Interviewer: The target is a DUF7352 domain-containing protein from Chryseobacterium, and its most distinctive feature at this site is a histidine in a loop, beside a leucine on a strand. The binder is a small protein of 92 residues.
Target sequence: MKTIYKYPLKTTDQQTITMHVGAEILKLKDQHGTPCLWVKLDTSNAVGDRTFLTFGTGHVLPENEMDYIGSYHLHNSELVFHVFEIL
Starting binder sequence: QGISAEEVRNFSFLAEVPPDSSLFDAILRRASPKLLAKFIRYLKIAKREGILSASQADAALRAIEKRIEEIKEELDEEEREELEEAIEEYEQ

A model of the two together, with the target as the first chain:
Amino acid sequence: MKTIYKYPLKTTDQQTITMHVGAEILKLKDQHGTPCLWVKLDTSNAVGDRTFLTFGTGHVLPENEMDYIGSYHLHNSELVFHVFEIL
Amino acid sequence: QGISAEEVRNFSFLAEVPPDSSLFDAILRRASPKLLAKFIRYLKIAKREGILSASQADAALRAIEKRIEEIKEELDEEEREELEEAIEEYEQ
């Protein structure tokens, strides 16, 4: 079944989220103080782990190949976090 | 007197980000002195209420106190007093 799932993110340096294989991340959007990924997927597919890294503004990025996912804010935009997926 | 669900969500990263990580350091470098005071207050309450282990809370508090020491020459009187009050408020 093709559908859209929501995955809440933790604010941490690295986290792993299990998703159906072939899942497509549509956006990162804060919902009532919780950053969430909205993901298009097919529930008939097998599951696999995907790894996300979080950096603050001004943080030195690693050399690894990564896809940018989005950003979110805490504390009235005083803190800004950037989320990448490591490939 | 507890911590609201909204406060837990807004400060839960203090439990989830390792205090010795570069991300924690980046957060502290961006946080205003007023926000650092809020971190201290939350960590002490979270330790008292068992939301964080003593080890986790104390490690985060040490990182924040080190950051305050690094910027102490830049603090104005109100900022200094607010930070000192946060540090002392839960030591008794």
What meets that histidine at the outset?

Designer: The histidine is the target's His75. The binder's Phe11 and Leu35 lie against it, and the backbone of the binder's Asn10 hydrogen-bonds to it. Around it, the target offers oily surface at Leu74, Leu79 and Phe81, a positive charge at Lys10, a negative one at Glu78, and a second histidine, His59. Every structure here is a computer prediction, and each verdict on binding is read from those predictions, with no laboratory measurement behind any of it.

Interviewer: The first edit is Phe13Ala, on the binder's helix 1. What does the phenylalanine do there?

Designer: It rests against the target's Thr11 and Leu74. The predicted effect of the edit is strongly negative, so the parent sequence stays as it is. The model no longer settles on a trustworthy placement for the mutant, so there are no new contacts to read. A likely reason is size: alanine is too small to cover the oily surface that the ring covers.

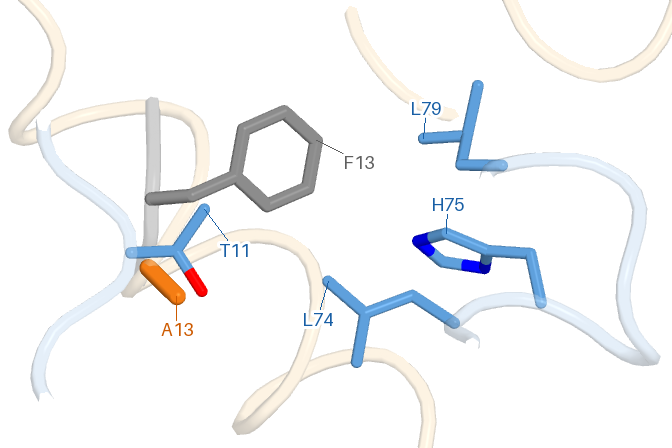
Close-up of Phe13Ala laid onto the earlier design's pose, with the old side chain in gray, the new one in orange, and the target's Thr11, Leu74, His75 and Leu79 in blue. Throughout, dashed lines are the polar contacts of just the one model drawn; the text counts only contacts that most of the models share.

Interviewer: Next is Ile27Ala, on helix 2. Which part of the target does Ile27 face?

Designer: Two oily strand residues, Leu79 and Phe81. The edit is expected to hurt badly, and the parent sequence keeps its isoleucine. Here too the predicted complex loses any dependable arrangement. Alanine is oily as well but much smaller, so the probable cost is lost hydrophobic contact.

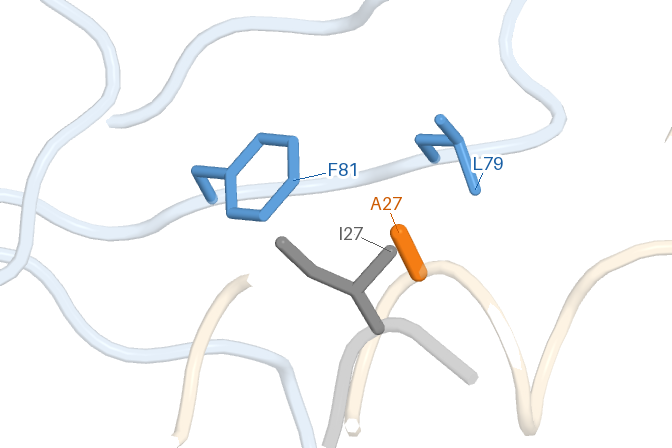
Close-up of Ile27Ala beside the target's Leu79 and Phe81.

Interviewer: Ser32Leu falls in the loop between helices 2 and 3. What is the serine's role?

Designer: It hydrogen-bonds to the target's Glu78 twice over, once through its backbone and once through its side chain. With leucine, the mutant ranks far worse, and the edit is dropped. No reliable pose remains to show where the leucine would go. Leucine's side chain cannot hydrogen-bond, which probably leaves the charged Glu78 poorly matched.

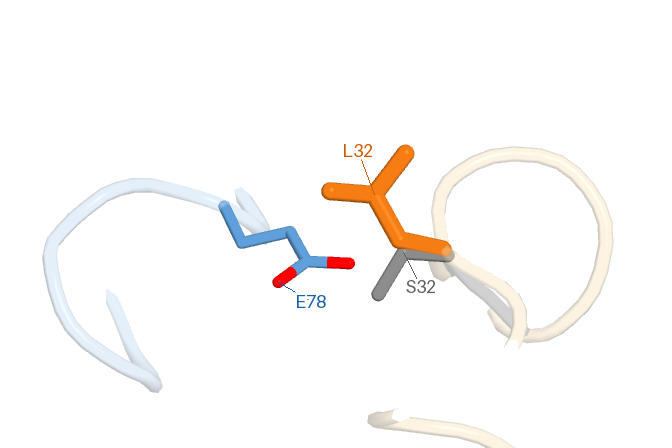
Close-up of Ser32Leu laid onto the earlier design's pose, with the target's Glu78.

Interviewer: Back to position 13, this time with Phe13Tyr. The ring stays and a hydroxyl is added. The old residue still touches Thr11 and Leu74, so what changes?

Designer: Predicted affinity is higher, by a plain margin, and Tyr13 joins the parent sequence. The tyrosine keeps Thr11 and Leu74, and adds both contact and a hydrogen bond with the target's His75. Two contacts elsewhere disappear: the backbone bond from Asn10 to His75, and Ile27's contact with Leu79. The likely gain is a polar group that suits the histidine on a ring that still suits the leucine.

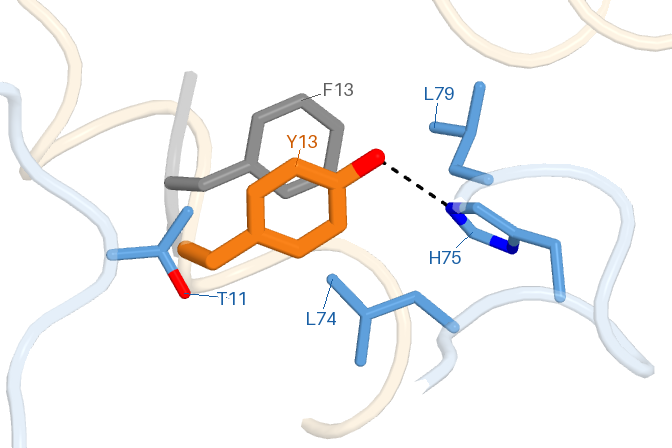
Close-up of Phe13Tyr with the target's Thr11, Leu74, His75 and Leu79.

Interviewer: Arg30Met is on helix 2. What is the arginine doing in the new parent sequence?

Designer: Very little: it only grazes the target's Thr57, Glu78 and Leu79. The mutant ranks about level with the parent sequence, so the edit is not kept. Met30 does reach more of the target, touching Gly56, Leu79, Val80 and Phe81, while Ser22 gains contact with His59. Yet Glu16 loses all its contacts with Lys10, Thr11 and Thr12. Perhaps the new oily contact and the lost polar contact roughly cancel.

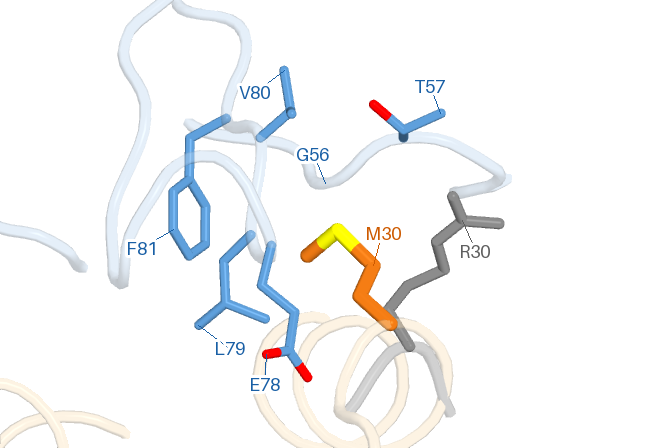
Close-up of Arg30Met with the target's Gly56, Thr57, Glu78, Leu79, Val80 and Phe81.

Interviewer: Arg9Lys swaps one positive residue for another on helix 1. Does Arg9 matter to the interface?

Designer: It makes only a glancing contact with the target's His32. By the model, the mutant is neither more nor less likely to bind, and the parent sequence is unchanged. Lys9 has no lasting contact with the target. That fits a position at the margin, where the charge is kept and little contact is at stake.

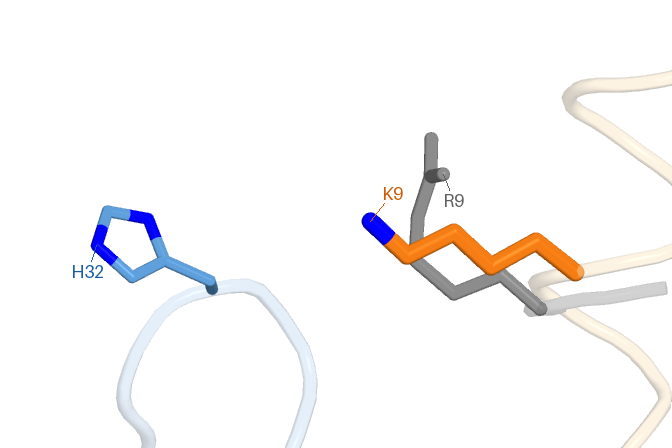
Close-up of Arg9Lys with the target's His32.

Interviewer: Phe11Ile replaces the ring that lies against His75. Can a branched oily side chain stand in?

Designer: Phe11 touches only that histidine, but the edit is expected to hurt, plainly though not drastically. The parent sequence keeps Phe11. Ile11 merely skims His75. Glu16 loses its side-chain bond to the backbone of Thr11, and Val17 loses its contact with Thr11, while Ser22 gains contact with His59. Isoleucine has no aromatic ring to set against the histidine, which may be the shortfall.

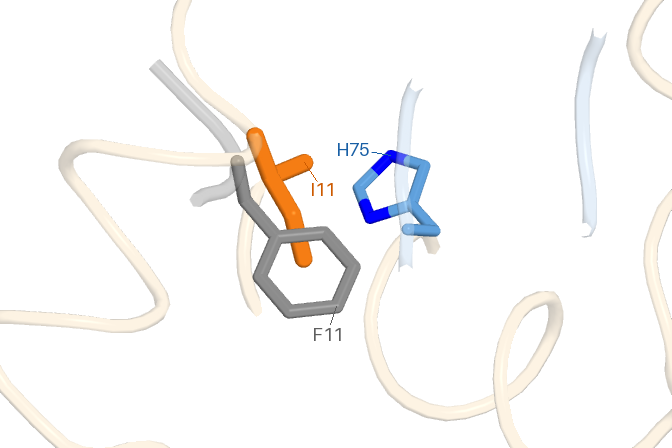
Close-up of Phe11Ile with the target's His75.

Interviewer: Phe11Met tries a longer, more flexible side chain against the same histidine. Does length make up for the missing ring?

Designer: Not according to the predictions: the mutant ranks worse, again by a plain margin, and Phe11 stays. Met11 does keep its contact with His75, so touching the histidine is not enough. The changes elsewhere match those of the isoleucine mutant, with the same two losses at Thr11 and the same gain at His59. What both replacements lack is aromaticity, so that remains the simplest inference.

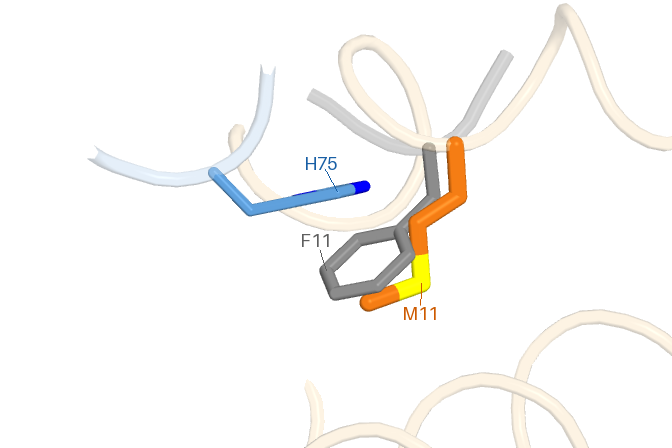
Close-up of Phe11Met with the target's His75.

Interviewer: Two edits come together now: Tyr13Phe on helix 1 and Leu35Lys on helix 3. What do the old residues hold?

Designer: Tyr13 touches Thr11, Leu74 and His75 and hydrogen-bonds to His75. Leu35 lies against His75, Glu78 and Leu79. The predicted effect of the pair is strongly negative, so neither edit is carried forward, and the model gives no pose worth reading. Tyr13Phe alone would simply restore the starting sequence, which ranks only plainly lower. The larger drop therefore points to the lysine, whose charge probably sits badly where an oily side chain meets Leu79.

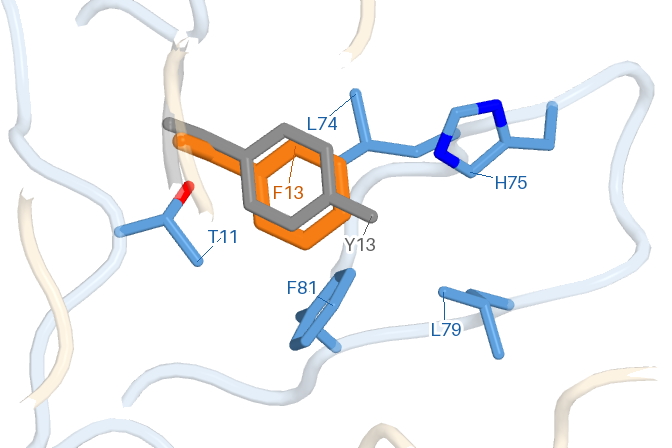
Close-up of Tyr13Phe laid onto the earlier design's pose, with the target's Thr11, Leu74, His75, Leu79 and Phe81.

Interviewer: Leu23His is in the middle of helix 2. How much does that leucine cover?

Designer: More of the target than any other binder residue: Thr12, Asp13, Thr54, Phe55, His59 and Phe81. With histidine there, the mutant is far less likely to bind, by the model, and the parent sequence keeps Leu23. The predicted pose is too uncertain to supply new contacts. Histidine is more polar than leucine, a probable mismatch for a spot that includes two phenylalanines.

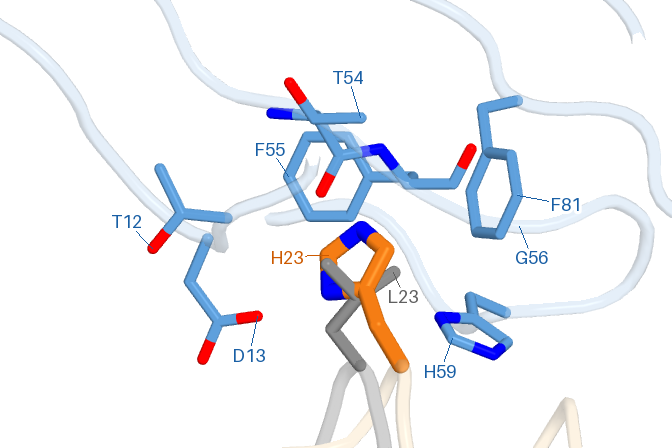
Close-up of Leu23His with the target's Thr12, Asp13, Thr54, Phe55, Gly56, His59 and Phe81.

Interviewer: Another pair: Pro18Gln in the loop after helix 1, and Leu35Tyr on helix 3. What is at stake?

Designer: Pro18 only brushes Thr12 and Asp13, whereas Leu35 has its full set of His75, Glu78 and Leu79. Together the edits rank worse, a plain drop, and both are left out. Gln18 gains a backbone-to-backbone hydrogen bond with Thr11 and contact with Thr12, and Ser22 now bonds to Asp13 through both backbone and side chain. But Tyr35 holds no steady contact, Phe11 leaves His75, and Tyr13 trades Thr11 and Leu74 for Leu79. The lost contact around His75 and Leu74 may outweigh the new polar bonds, though the pair cannot be separated here.

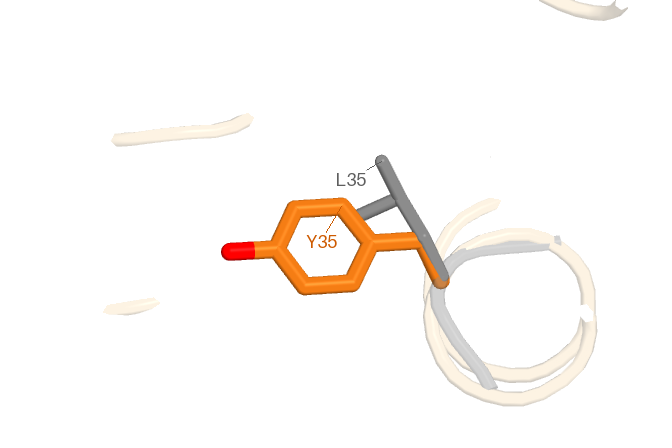
Close-up of Leu35Tyr with the old binder laid onto the new pose; no target residue is close enough to be drawn.

Interviewer: Glu16Ile removes a negative charge from the end of helix 1. What does Glu16 hold on to?

Designer: It lies along the target's Lys10, its side chain hydrogen-bonds to the backbone of Thr11, and its own backbone bonds to Thr12. Predicted affinity is far lower with isoleucine, so Glu16 remains. No convincing pose survives for comparison. Isoleucine offers no charge to pair with the lysine and no polar side chain for Thr11, which plausibly accounts for the drop.

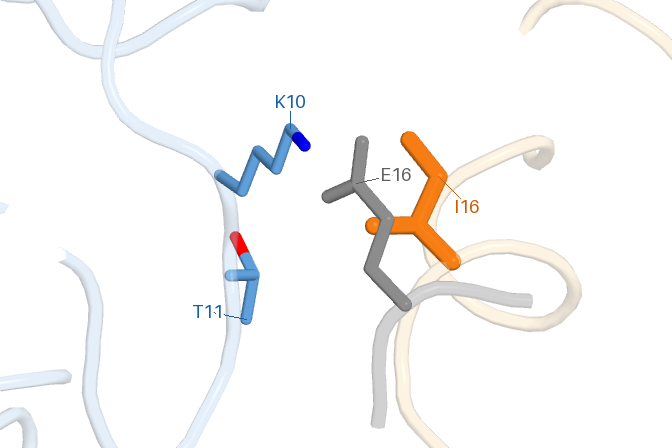
Close-up of Glu16Ile with the target's Lys10 and Thr11.

Interviewer: Glu16Asp keeps the charge but shortens the side chain. Those same contacts with Lys10, Thr11 and Thr12 are in play, so is the shorter acid enough?

Designer: It is expected to help, by a plain margin, and Asp16 enters the parent sequence. Asp16 still meets Lys10, and its backbone still bonds to Thr12, but the side-chain bond to Thr11 is gone. Nearby, Pro18 now rests against the target's Asp13. The retained negative charge explains why aspartate is tolerated beside lysine; the contacts do not clearly show why it outranks glutamate.

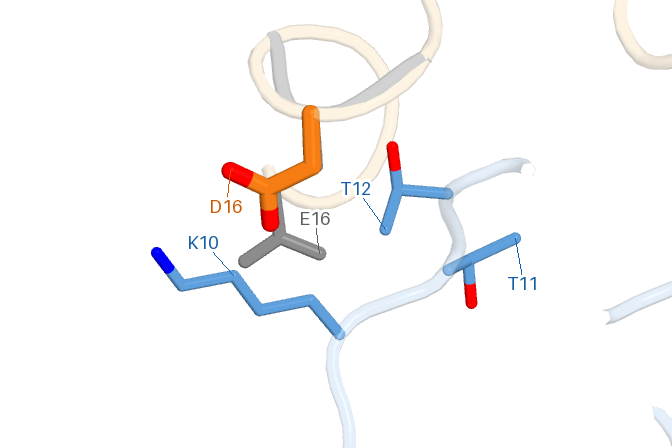
Close-up of Glu16Asp with the target's Lys10, Thr11 and Thr12.

Interviewer: Two asparagines arrive together on helix 2: Ala26Asn and Arg30Asn. What do they replace?

Designer: Ala26 sits against His59, and Arg30 has only marginal contact with Thr57, Glu78 and Leu79. The double mutant ranks better, clearly so, and both edits pass into the parent sequence. Asn26 touches Gly56 and His59, and its side chain hydrogen-bonds to the backbone of Thr57. Asn30's side chain also bonds to that backbone. Small polar side chains seem to suit this loop, but nothing here divides the credit between them.

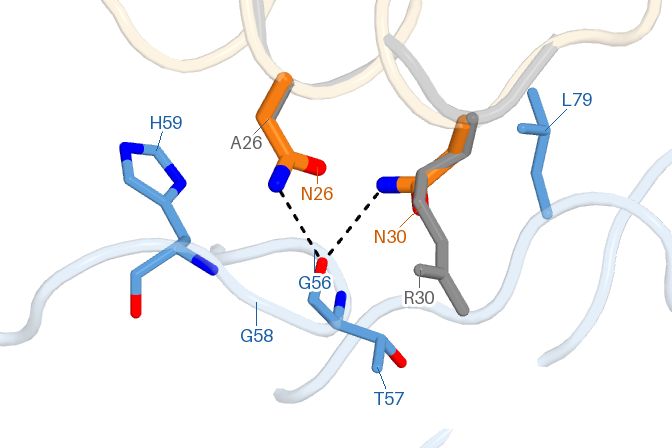
Close-up of Ala26Asn and Arg30Asn with the target's Gly56, Thr57, Gly58, His59 and Leu79.

Interviewer: Leu35Tyr returns, now by itself. Leu35 still touches His75, Glu78 and Leu79, so does the tyrosine fare differently without a companion edit?

Designer: It is expected to hurt, and by a large margin, so the leucine stays. Tyr35 does find His75 and Glu78 this time, but not Leu79. Val17 also loses Thr11, and Pro18 loses Asp13. Tyrosine is bulkier and more polar than leucine, which may make it a poorer partner for this oily spot.

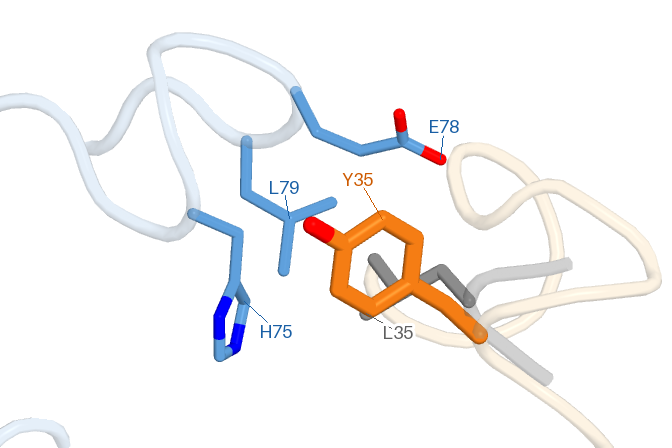
Close-up of Leu35Tyr with the target's His75, Glu78 and Leu79.

Interviewer: The next mutant joins Tyr13Leu on helix 1 with Asn30Glu on helix 2. What could each edit cost?

Designer: Tyr13 has its contacts with Thr11, Leu74 and His75 and its bond to His75, while Asn30 has its side-chain bond to the backbone of Thr57. The combination ranks far worse, and the parent sequence is untouched. The prediction offers no firm pose, so the damage cannot be assigned to one edit. Leucine does lack both the ring and the hydroxyl, and glutamate brings a negative charge, so either could contribute.

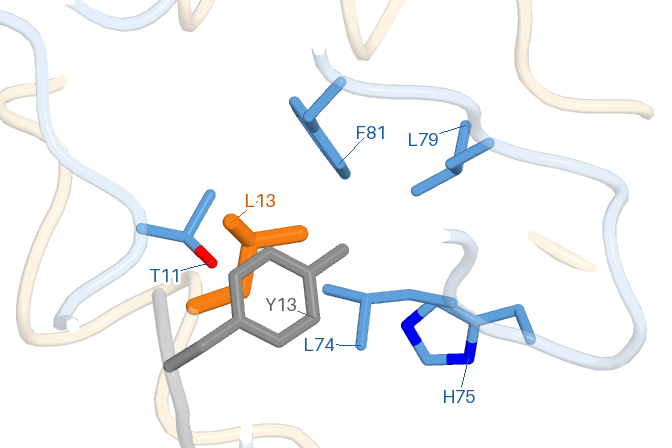
Close-up of Tyr13Leu with the target's Thr11, Leu74, His75, Leu79 and Phe81.

Interviewer: Ala31Phe and Leu35Phe put two rings near the start of helix 3. What is there now?

Designer: Ala31, in the loop, scarcely meets Glu78 and Leu79, and Leu35 covers His75, Glu78 and Leu79. With both phenylalanines the predicted effect is severely negative, and neither is adopted. The model cannot place this mutant with any assurance. Two bulky rings may be more than the space allows, but the share due to each is unknown.

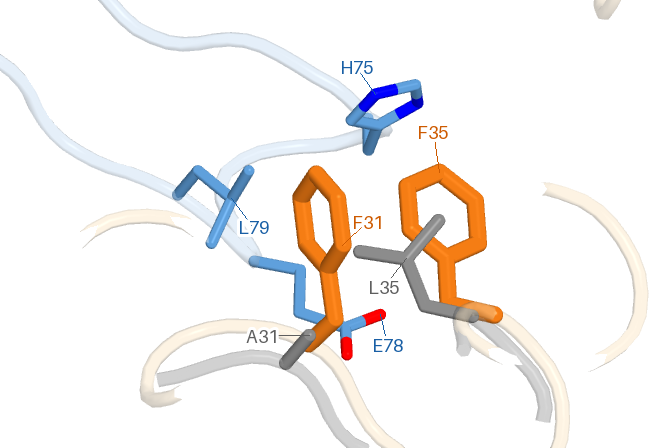
Close-up of Leu35Phe and Ala31Phe laid onto the earlier design's pose, with the target's His75, Glu78 and Leu79.

Interviewer: Tyr13Phe and Asn26Ala each take away a polar group. What do those groups do in the parent sequence?

Designer: Tyr13 hydrogen-bonds to His75 as well as touching Thr11, Leu74 and His75. Asn26 touches Gly56 and His59, and its side chain bonds to the backbone of Thr57. Without them, the mutant is much less likely to bind, by the model, and both residues stay. Phe13 keeps its three neighbors and adds Leu79, Asn10's backbone bonds to His75, Leu23 reaches Thr54 and Ile27 reaches Leu79. Ala26, though, hardly meets Gly56 and His59. More oily contact does not rescue the pair, which suggests the lost polar bonds matter, without showing which matters more.

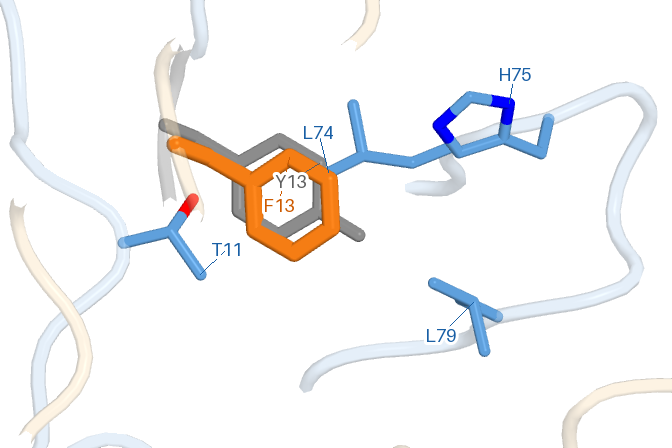
Close-up of Tyr13Phe with the target's Thr11, Leu74, His75 and Leu79.

Interviewer: Which sequence stands as the best overall?

Designer: The one carrying Phe13Tyr, Glu16Asp, Ala26Asn and Arg30Asn. It ranks far better than the starting binder, and its interface is predicted with confidence.
Best binder sequence: QGISAEEVRNFSYLADVPPDSSLFDNILRNASPKLLAKFIRYLKIAKREGILSASQADAALRAIEKRIEEIKEELDEEEREELEEAIEEYEQ

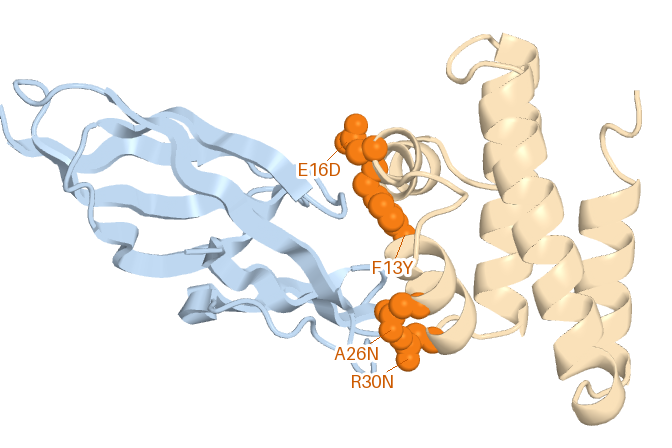
The whole final complex, with the target in pale blue, the binder in pale orange, and the side chains that differ from the start as orange spheres.

Interviewer: So what does this target want from a binder?

Designer: The predictions favor an oily core with polar contacts around it. Leu23 and Ile27 supply the core on helix 2, facing Phe55, Phe81 and their neighbors; a polar histidine at 23 or a small alanine at 27 is best avoided. Leu35 belongs there too: tyrosine alone ranks far worse, lysine looks poor, and phenylalanine fails in company with another edit.

Interviewer: And around His75?

Designer: Aromatic rings. Position 11 favors phenylalanine over isoleucine or methionine. Position 13 favors tyrosine, which serves both Leu74 and His75; phenylalanine is second best, alanine is far worse, and leucine is doubtful, having been seen only in a pair.

Interviewer: Which polar contacts deserve protection?

Designer: An acid at 16 to face Lys10, with aspartate preferred to glutamate and isoleucine avoided. Serine at 32 for Glu78, not leucine. Asparagines at 26 and 30 for the backbone of Thr57, favored as a pair. At 30, methionine brings no gain over arginine, and glutamate is suspect but untested alone. Position 9 tolerates arginine or lysine. The broader lesson is to match each patch by character, since adding contact does not by itself improve the predicted ranking.